Side-chain swaps in a minibinder against Nostoc linckia adenylate kinase

The target is adenylate kinase from Nostoc linckia, or possibly one domain of it. The site joins helical residues E22 to Y24 and E108 to I118, the loop end L119 to F121, and a flank including M1, R2, T25, P50, S51 and D71. Nothing here is assayed: all structures and effects on binding are model predictions.

Target sequence: MRIILLSDSNSIKNVQGKKLAEFYTTSYYDWQFLDDPAVVEAAKDILLKPSWIIDSFPRNLSQCRMITEFDFAIYLKLNQESGKLKEVLQYFQQQNRLTTLNASIETETLFGEILDAILPF

Starting binder sequence: SADEEIAERLLEELERLLEESEDITEAFRYFYRLAAANADKLSPASQRRVKKEWRRIVRRHKKRRQ

The two are predicted to dock like this:
Amino acid sequence: MRIILLSDSNSIKNVQGKKLAEFYTTSYYDWQFLDDPAVVEAAKDILLKPSWIIDSFPRNLSQCRMITEFDFAIYLKLNQESGKLKEVLQYFQQQNRLTTLNASIETETLFGEILDAILPF
Amino acid sequence: SADEEIAERLLEELERLLEESEDITEAFRYFYRLAAANADKLSPASQRRVKKEWRRIVRRHKKRRQ
């Protein structure tokens, strides 16, 4: 399972990313403290793996184009949006491959909604 | 009913895939394809059952492997 987590909240991504990695028996990569050259280098080998949960990548269109295969891009949306993700969100939305969820809810409820959104019902 | 039987067979297949697959990632991908192929055949109640039960099957499988 290869999942891209997008949110303006680092804490929500961190909590949900760890839960997803445990559920799918895969690794969670939190790259929030890497600059752009460093995150590009870190992502090169990880994106080739058959399973991953990634956070804080992609950050722009050039980085979006590095991701050749993934299963889900999940936007954990808060009421207050910074606009920093707009370019990335549009990239996935234009392909009809963005799943948007309300992240202003309880942690376990949100985790259940992520898992429900992954099924094709 | 027919839709309840389809839901049961989907869940049974997930359990077999998890037990028989050497690659859990491919087991999940195959299950998602089966669920997609049968989505139109499930009532809302059976869809809710599949959503609820597949998580429990996965959690049980992970406990057995610890």

The 66-residue binder meets the site mainly through its second and third helices. Every swap is in the binder, and each variant is compared with the working design, the best so far.

R to N at position 29, in the second helix, ranks level with the start and is not kept. The arginine forms a salt bridge with target D71 and a hydrogen bond to the P50 backbone, but lies near the like-charged target R2. Benefit and repulsion may offset each other, though the asparagine variant's pose is too uncertain to tell.

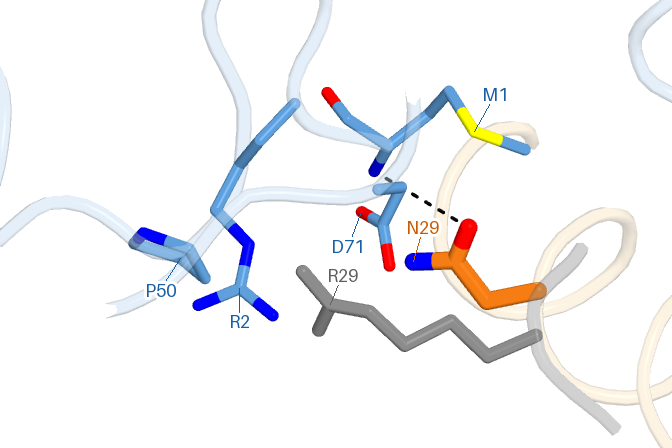
R to N at position 29 near target R2, P50 and D71, with the old side chain gray, the new one orange and target residues blue. Dashes in these pictures mark polar contacts in a single prediction; only those that persist from model to model count as bonds in the text.

T to D at position 25 with A to E at position 36 scores above the start and becomes the working design. Threonine rests against target S51, whereas aspartate hydrogen-bonds to the backbone of target M1. Glutamate retains alanine's contact with target P120. The new bond may help, but neither swap is tested alone.

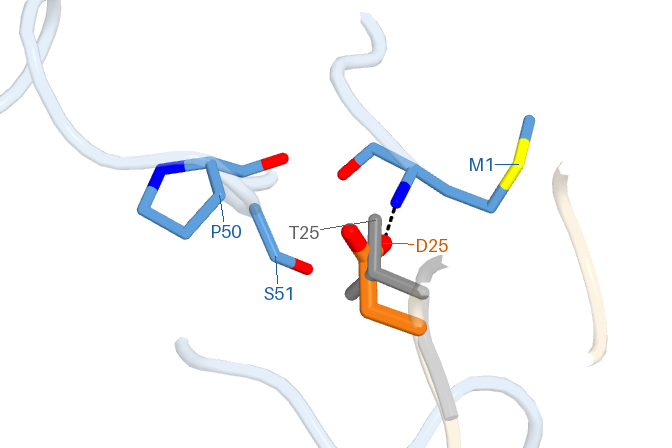
T to D at position 25, with target M1, P50 and S51.

F to W at position 28 with V to R at position 50 comes out far behind in the prediction. The original residues lie against target Y24 and F121, respectively, and the variant cannot be placed reliably. Either a larger ring or a charge at a nonpolar contact could be responsible.

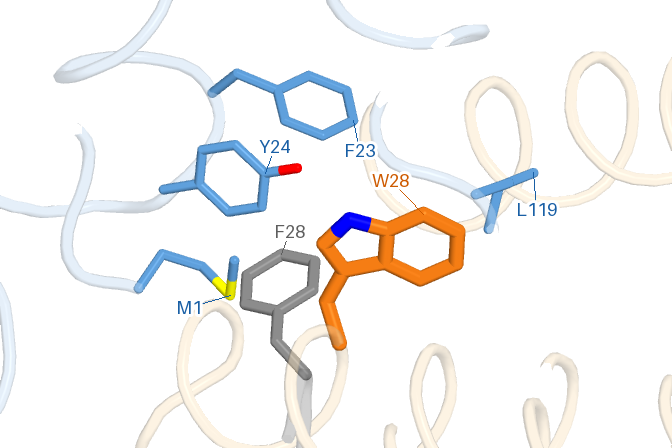
F to W at position 28, overlaid on the earlier pose, with target F23, Y24 and L119.

Y to N at position 32 with K to Y at position 51 ranks far worse. The tyrosine covers target I118 and L119, while the lysine runs along target D116, L119 and F121 and bonds to the F121 backbone. No dependable pose emerges, perhaps because asparagine covers little nonpolar surface or because tyrosine lacks lysine's flexibility and charge.

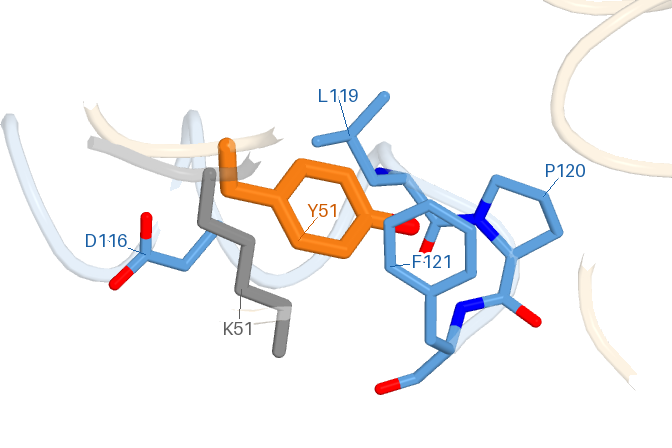
K to Y at position 51, overlaid on the earlier pose, with target D116, L119 and F121.

K to N at position 62, late in the third helix, is expected to give a stronger binder and is kept. Lysine touches target F23 and hydrogen-bonds to target T25 and the E22 backbone. Asparagine bonds to the backbones of both E22 and F23, while binder R65 takes over T25. A short amide seems well suited to these backbone groups.

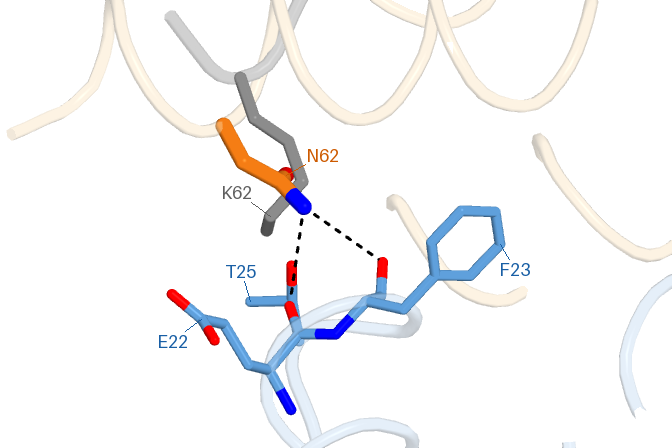
K to N at position 62, with target E22, F23 and T25.

R to L at position 55 scores far below the working design. The arginine pairs with target D116, bonds to the G112 backbone and lies against G112 and L115. Leucine can offer only nonpolar contact, which probably explains why the variant finds no clear pose.

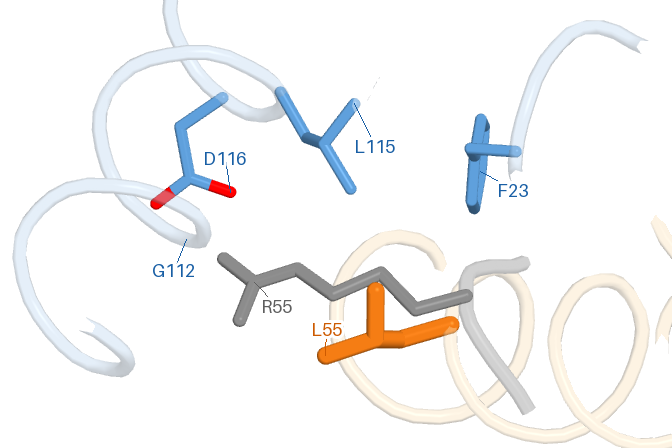
R to L at position 55, overlaid on the earlier pose, with target G112, L115 and D116.

V to I at position 58 ranks worse. Both side chains touch target F23, so the contacts leave the result unexplained, although the extra carbon may crowd a close fit.

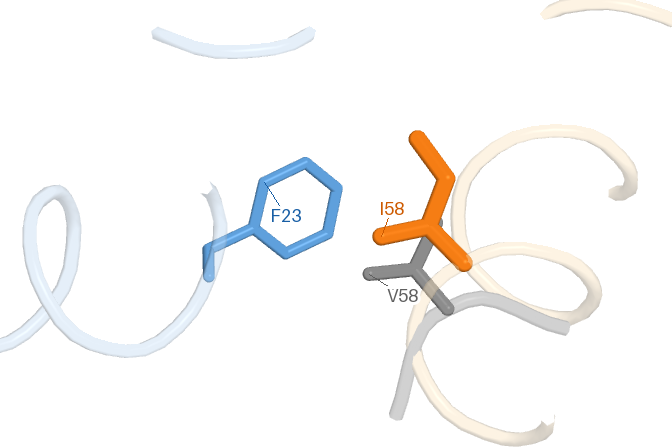
V to I at position 58, with target F23.

F to Y at position 28 is expected to make a much weaker binder. The ring stays on target Y24 and adds target M1, and binder R59 reaches target F23. However, binder I24 leaves target T25, and binder N62 loses its bond to the E22 backbone. The added hydroxyl appears to shift the binder, consistent with little spare room here.

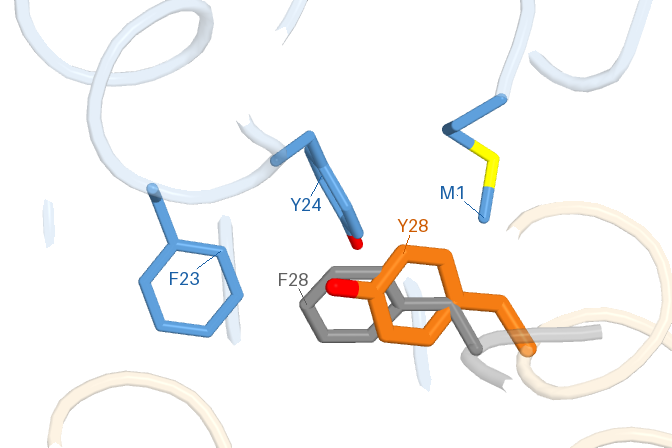
F to Y at position 28, with target M1, F23 and Y24.

E to H at position 36 with R to Y at position 65 ranks far worse. The glutamate rests on target P120, and the arginine bonds to target T25. With rings replacing both flexible, charged side chains, the pose becomes uncertain, and their effects cannot be separated.

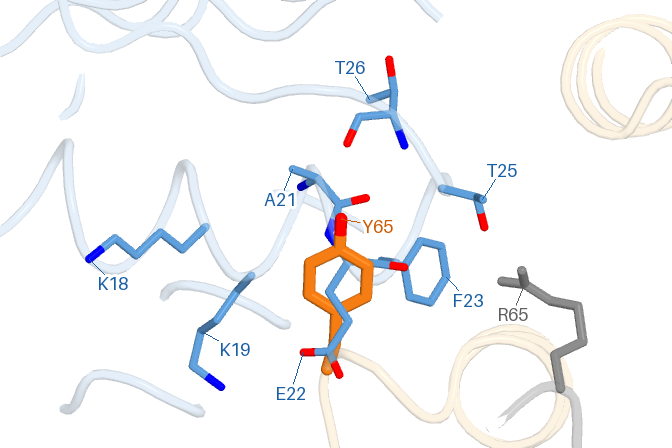
R to Y at position 65, overlaid on the earlier pose, with target E22, F23 and T25.

R to E at position 55 with N to D at position 62 falls far behind in the prediction. No reliable pose is found. Glutamate would face the acidic target D116 that arginine pairs with, and aspartate cannot donate asparagine's hydrogen bonds to the target E22 and F23 backbones. Either could hurt, and the first fits the leucine result.

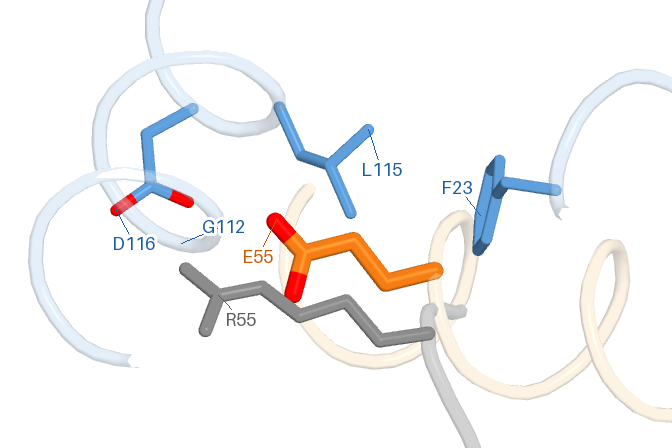
R to E at position 55, with target G112, L115 and D116.

L to A at loop position 42 with R to Q at position 65 scores about the same and is not adopted. The old contacts with target F121 and T25 lapse, while binder L10 reaches F121 and binder F31 reaches target L119. These neighbors may compensate, suggesting that neither original side chain is essential.

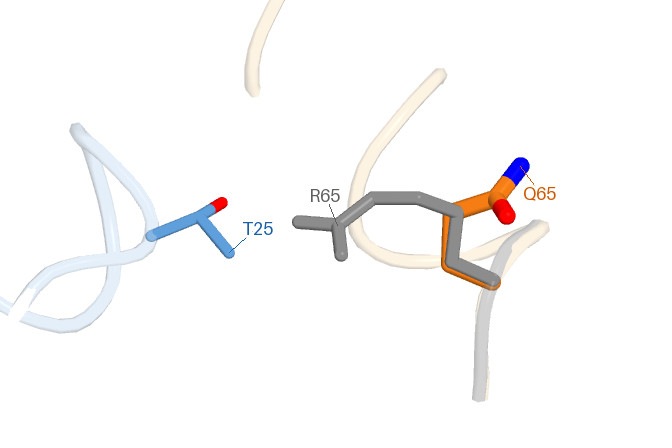
R to Q at position 65, with target T25.

E to R at position 36 scores below the working design. Arginine touches target P120 just as glutamate does. The charge reversal may matter, but the contacts reveal no cause.

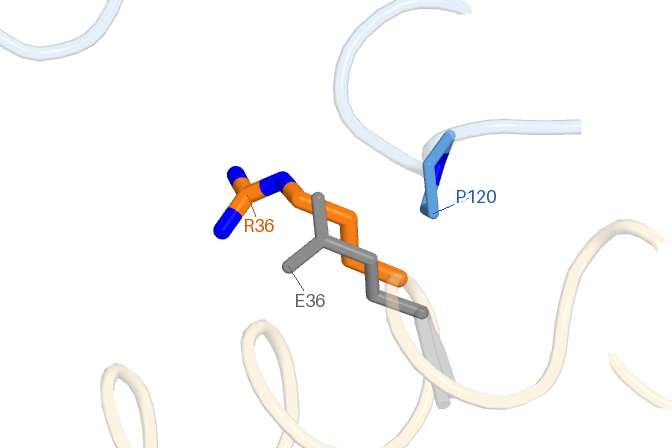
E to R at position 36, with target P120.

Y to L at position 32, A to Q at position 35 and A to I at position 39 together rank far worse. In the working design the tyrosine touches target F72, L119 and P120, and the alanines sit against P120 and F121. The variant has no trustworthy pose, which could reflect the lost ring or crowding by the larger side chains.

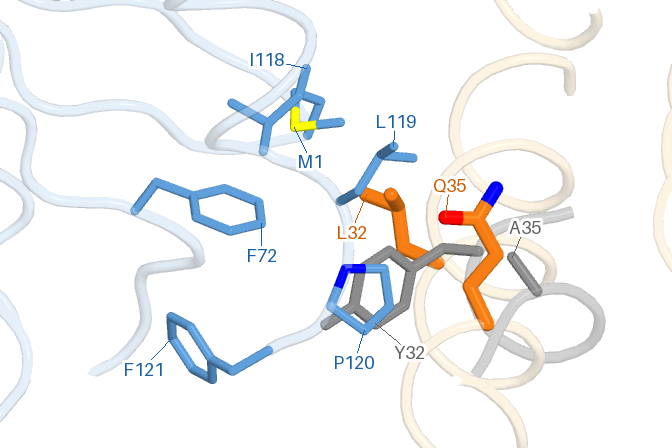
Y to L at position 32 and A to Q at position 35, with target L119, P120 and F121.

Q to F at position 47, early in the third helix, comes out far behind in the prediction. Phenylalanine retains glutamine's contact with target F121, while binder W54 loses target L115. These small changes do not account for so large a drop, but pairing the two rings brings no evident benefit.

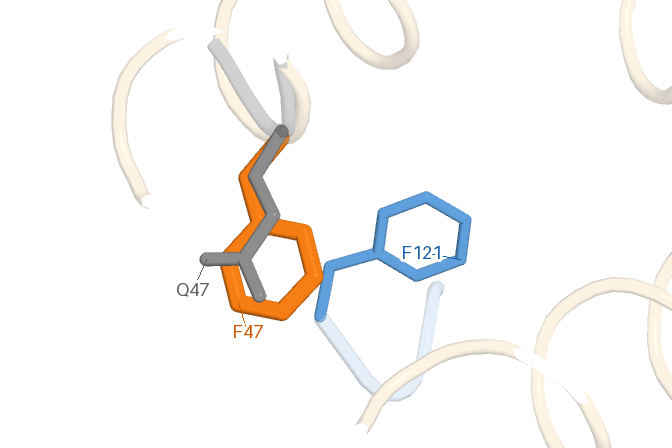
Q to F at position 47, with target F121.

W to F at position 54 is expected to yield a stronger binder and joins the working design. The smaller ring keeps target F23 and L119 but gives up L115. Binder Y32 trades target P120 for M1, and binder R59 gains target F23. Less bulk may let the helices settle more comfortably.

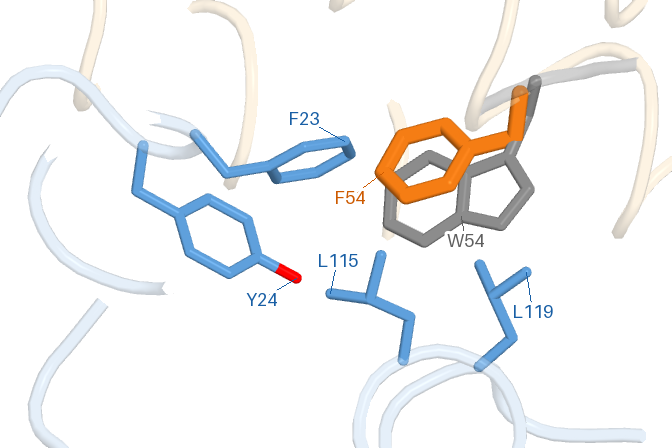
W to F at position 54, with target F23, L115 and L119.

E to R at position 36 with Q to K at position 47 ranks worse. The new residues retain target P120 and F121, respectively, and binder Y32 moves from target M1 back to P120. Arginine at 36 already ranks worse alone, so the lysine need not be at fault.

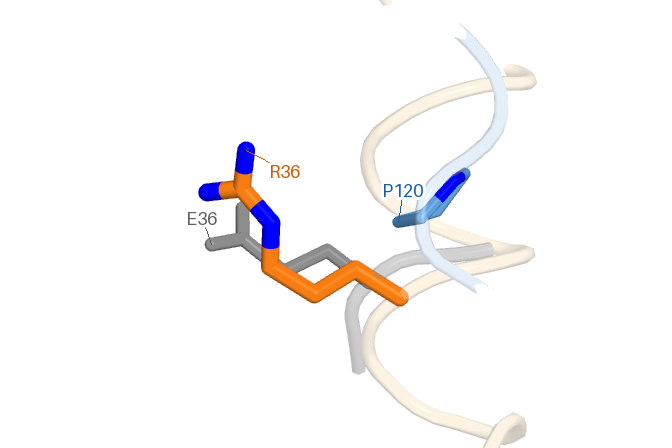
E to R at position 36, with target P120.

Y to F at position 32, R to Y at position 49 and R to A at position 60 together score above the working design and are carried forward. Phenylalanine keeps target M1, I118 and L119 and adds Y24, while positions 49 and 60 have no persistent target contact before or after. A plain ring plausibly suits this nonpolar patch, although removing the arginines could also contribute.

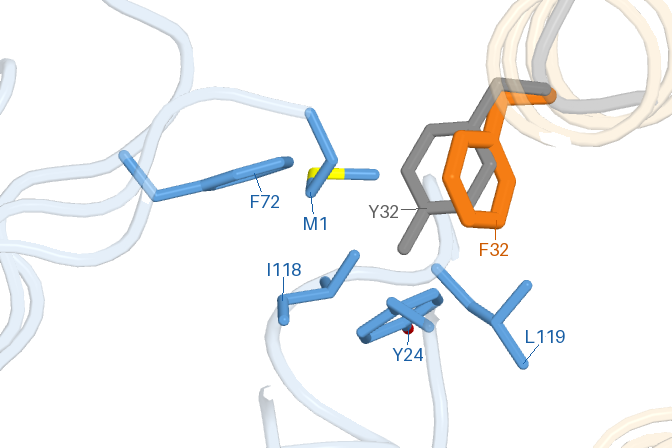
Y to F at position 32, with target M1, Y24, I118 and L119.

A to L at position 35, E to L at position 36 and V to Q at position 50 together are expected to make a much weaker binder. The original residues all lie against target P120 or F121, and the variant's placement is uncertain. Enlarging 35 or 50 again accompanies a steep drop, suggesting limited room, though neither is tested alone.

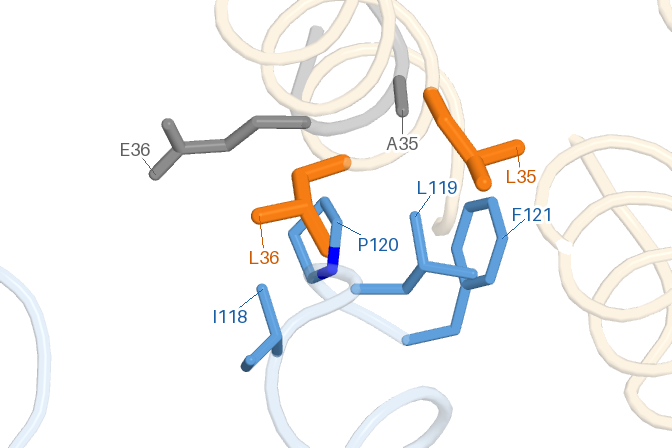
A to L at position 35 and E to L at position 36, overlaid on the earlier pose, with target P120 and F121.

A to G at position 39 with R to E at position 59 comes out ahead in the prediction and is kept. Glycine only grazes target F121, which alanine rests against. Glutamate retains target F23 but loses arginine's salt bridge to target E108. Binder R55 now pairs with E108 and touches target F111. This handover may help, but the glycine's share is unknown.

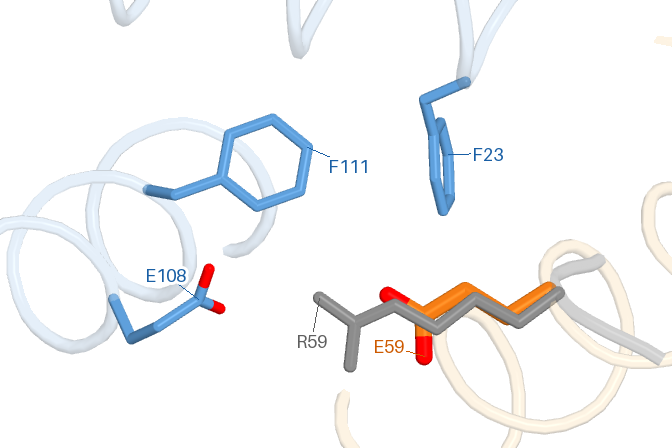
R to E at position 59, with target F23, E108 and F111.

The resulting design is the best overall, ranking far better than the start with a confidently predicted interface. It carries D25, F32, E36, G39, Y49, F54, E59, A60 and N62.

Final binder sequence: SADEEIAERLLEELERLLEESEDIDEAFRYFFRLAEANGDKLSPASQRYVKKEFRRIVEAHNKRRQ

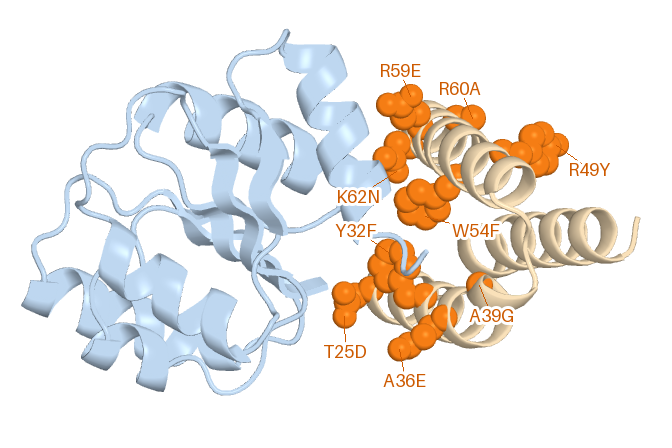
The final complex, with the target pale blue, the binder pale orange and side chains that differ from the start as orange spheres.

For this target, the predictions favor a nonpolar center of moderate bulk: phenylalanines at binder positions 28, 32 and 54 and valine at 58, covering target M1, F23, Y24, I118 and L119. Around target P120 and F121, they favor small residues at 35, 39 and 50, with E36, Q47 and K51, though much of that evidence comes from combined swaps. Among the polar contacts, they favor arginine at 55 facing target E108 or D116 and asparagine at 62 for the target E22 and F23 backbones, with aspartate at 25 for the M1 backbone less firmly supported. Positions 29, 42 and 65 appear more forgiving. The changes to avoid are enlarging 28 or 58, restoring tryptophan at 54, placing phenylalanine at 47 or arginine at 36, and removing the positive charge at 55.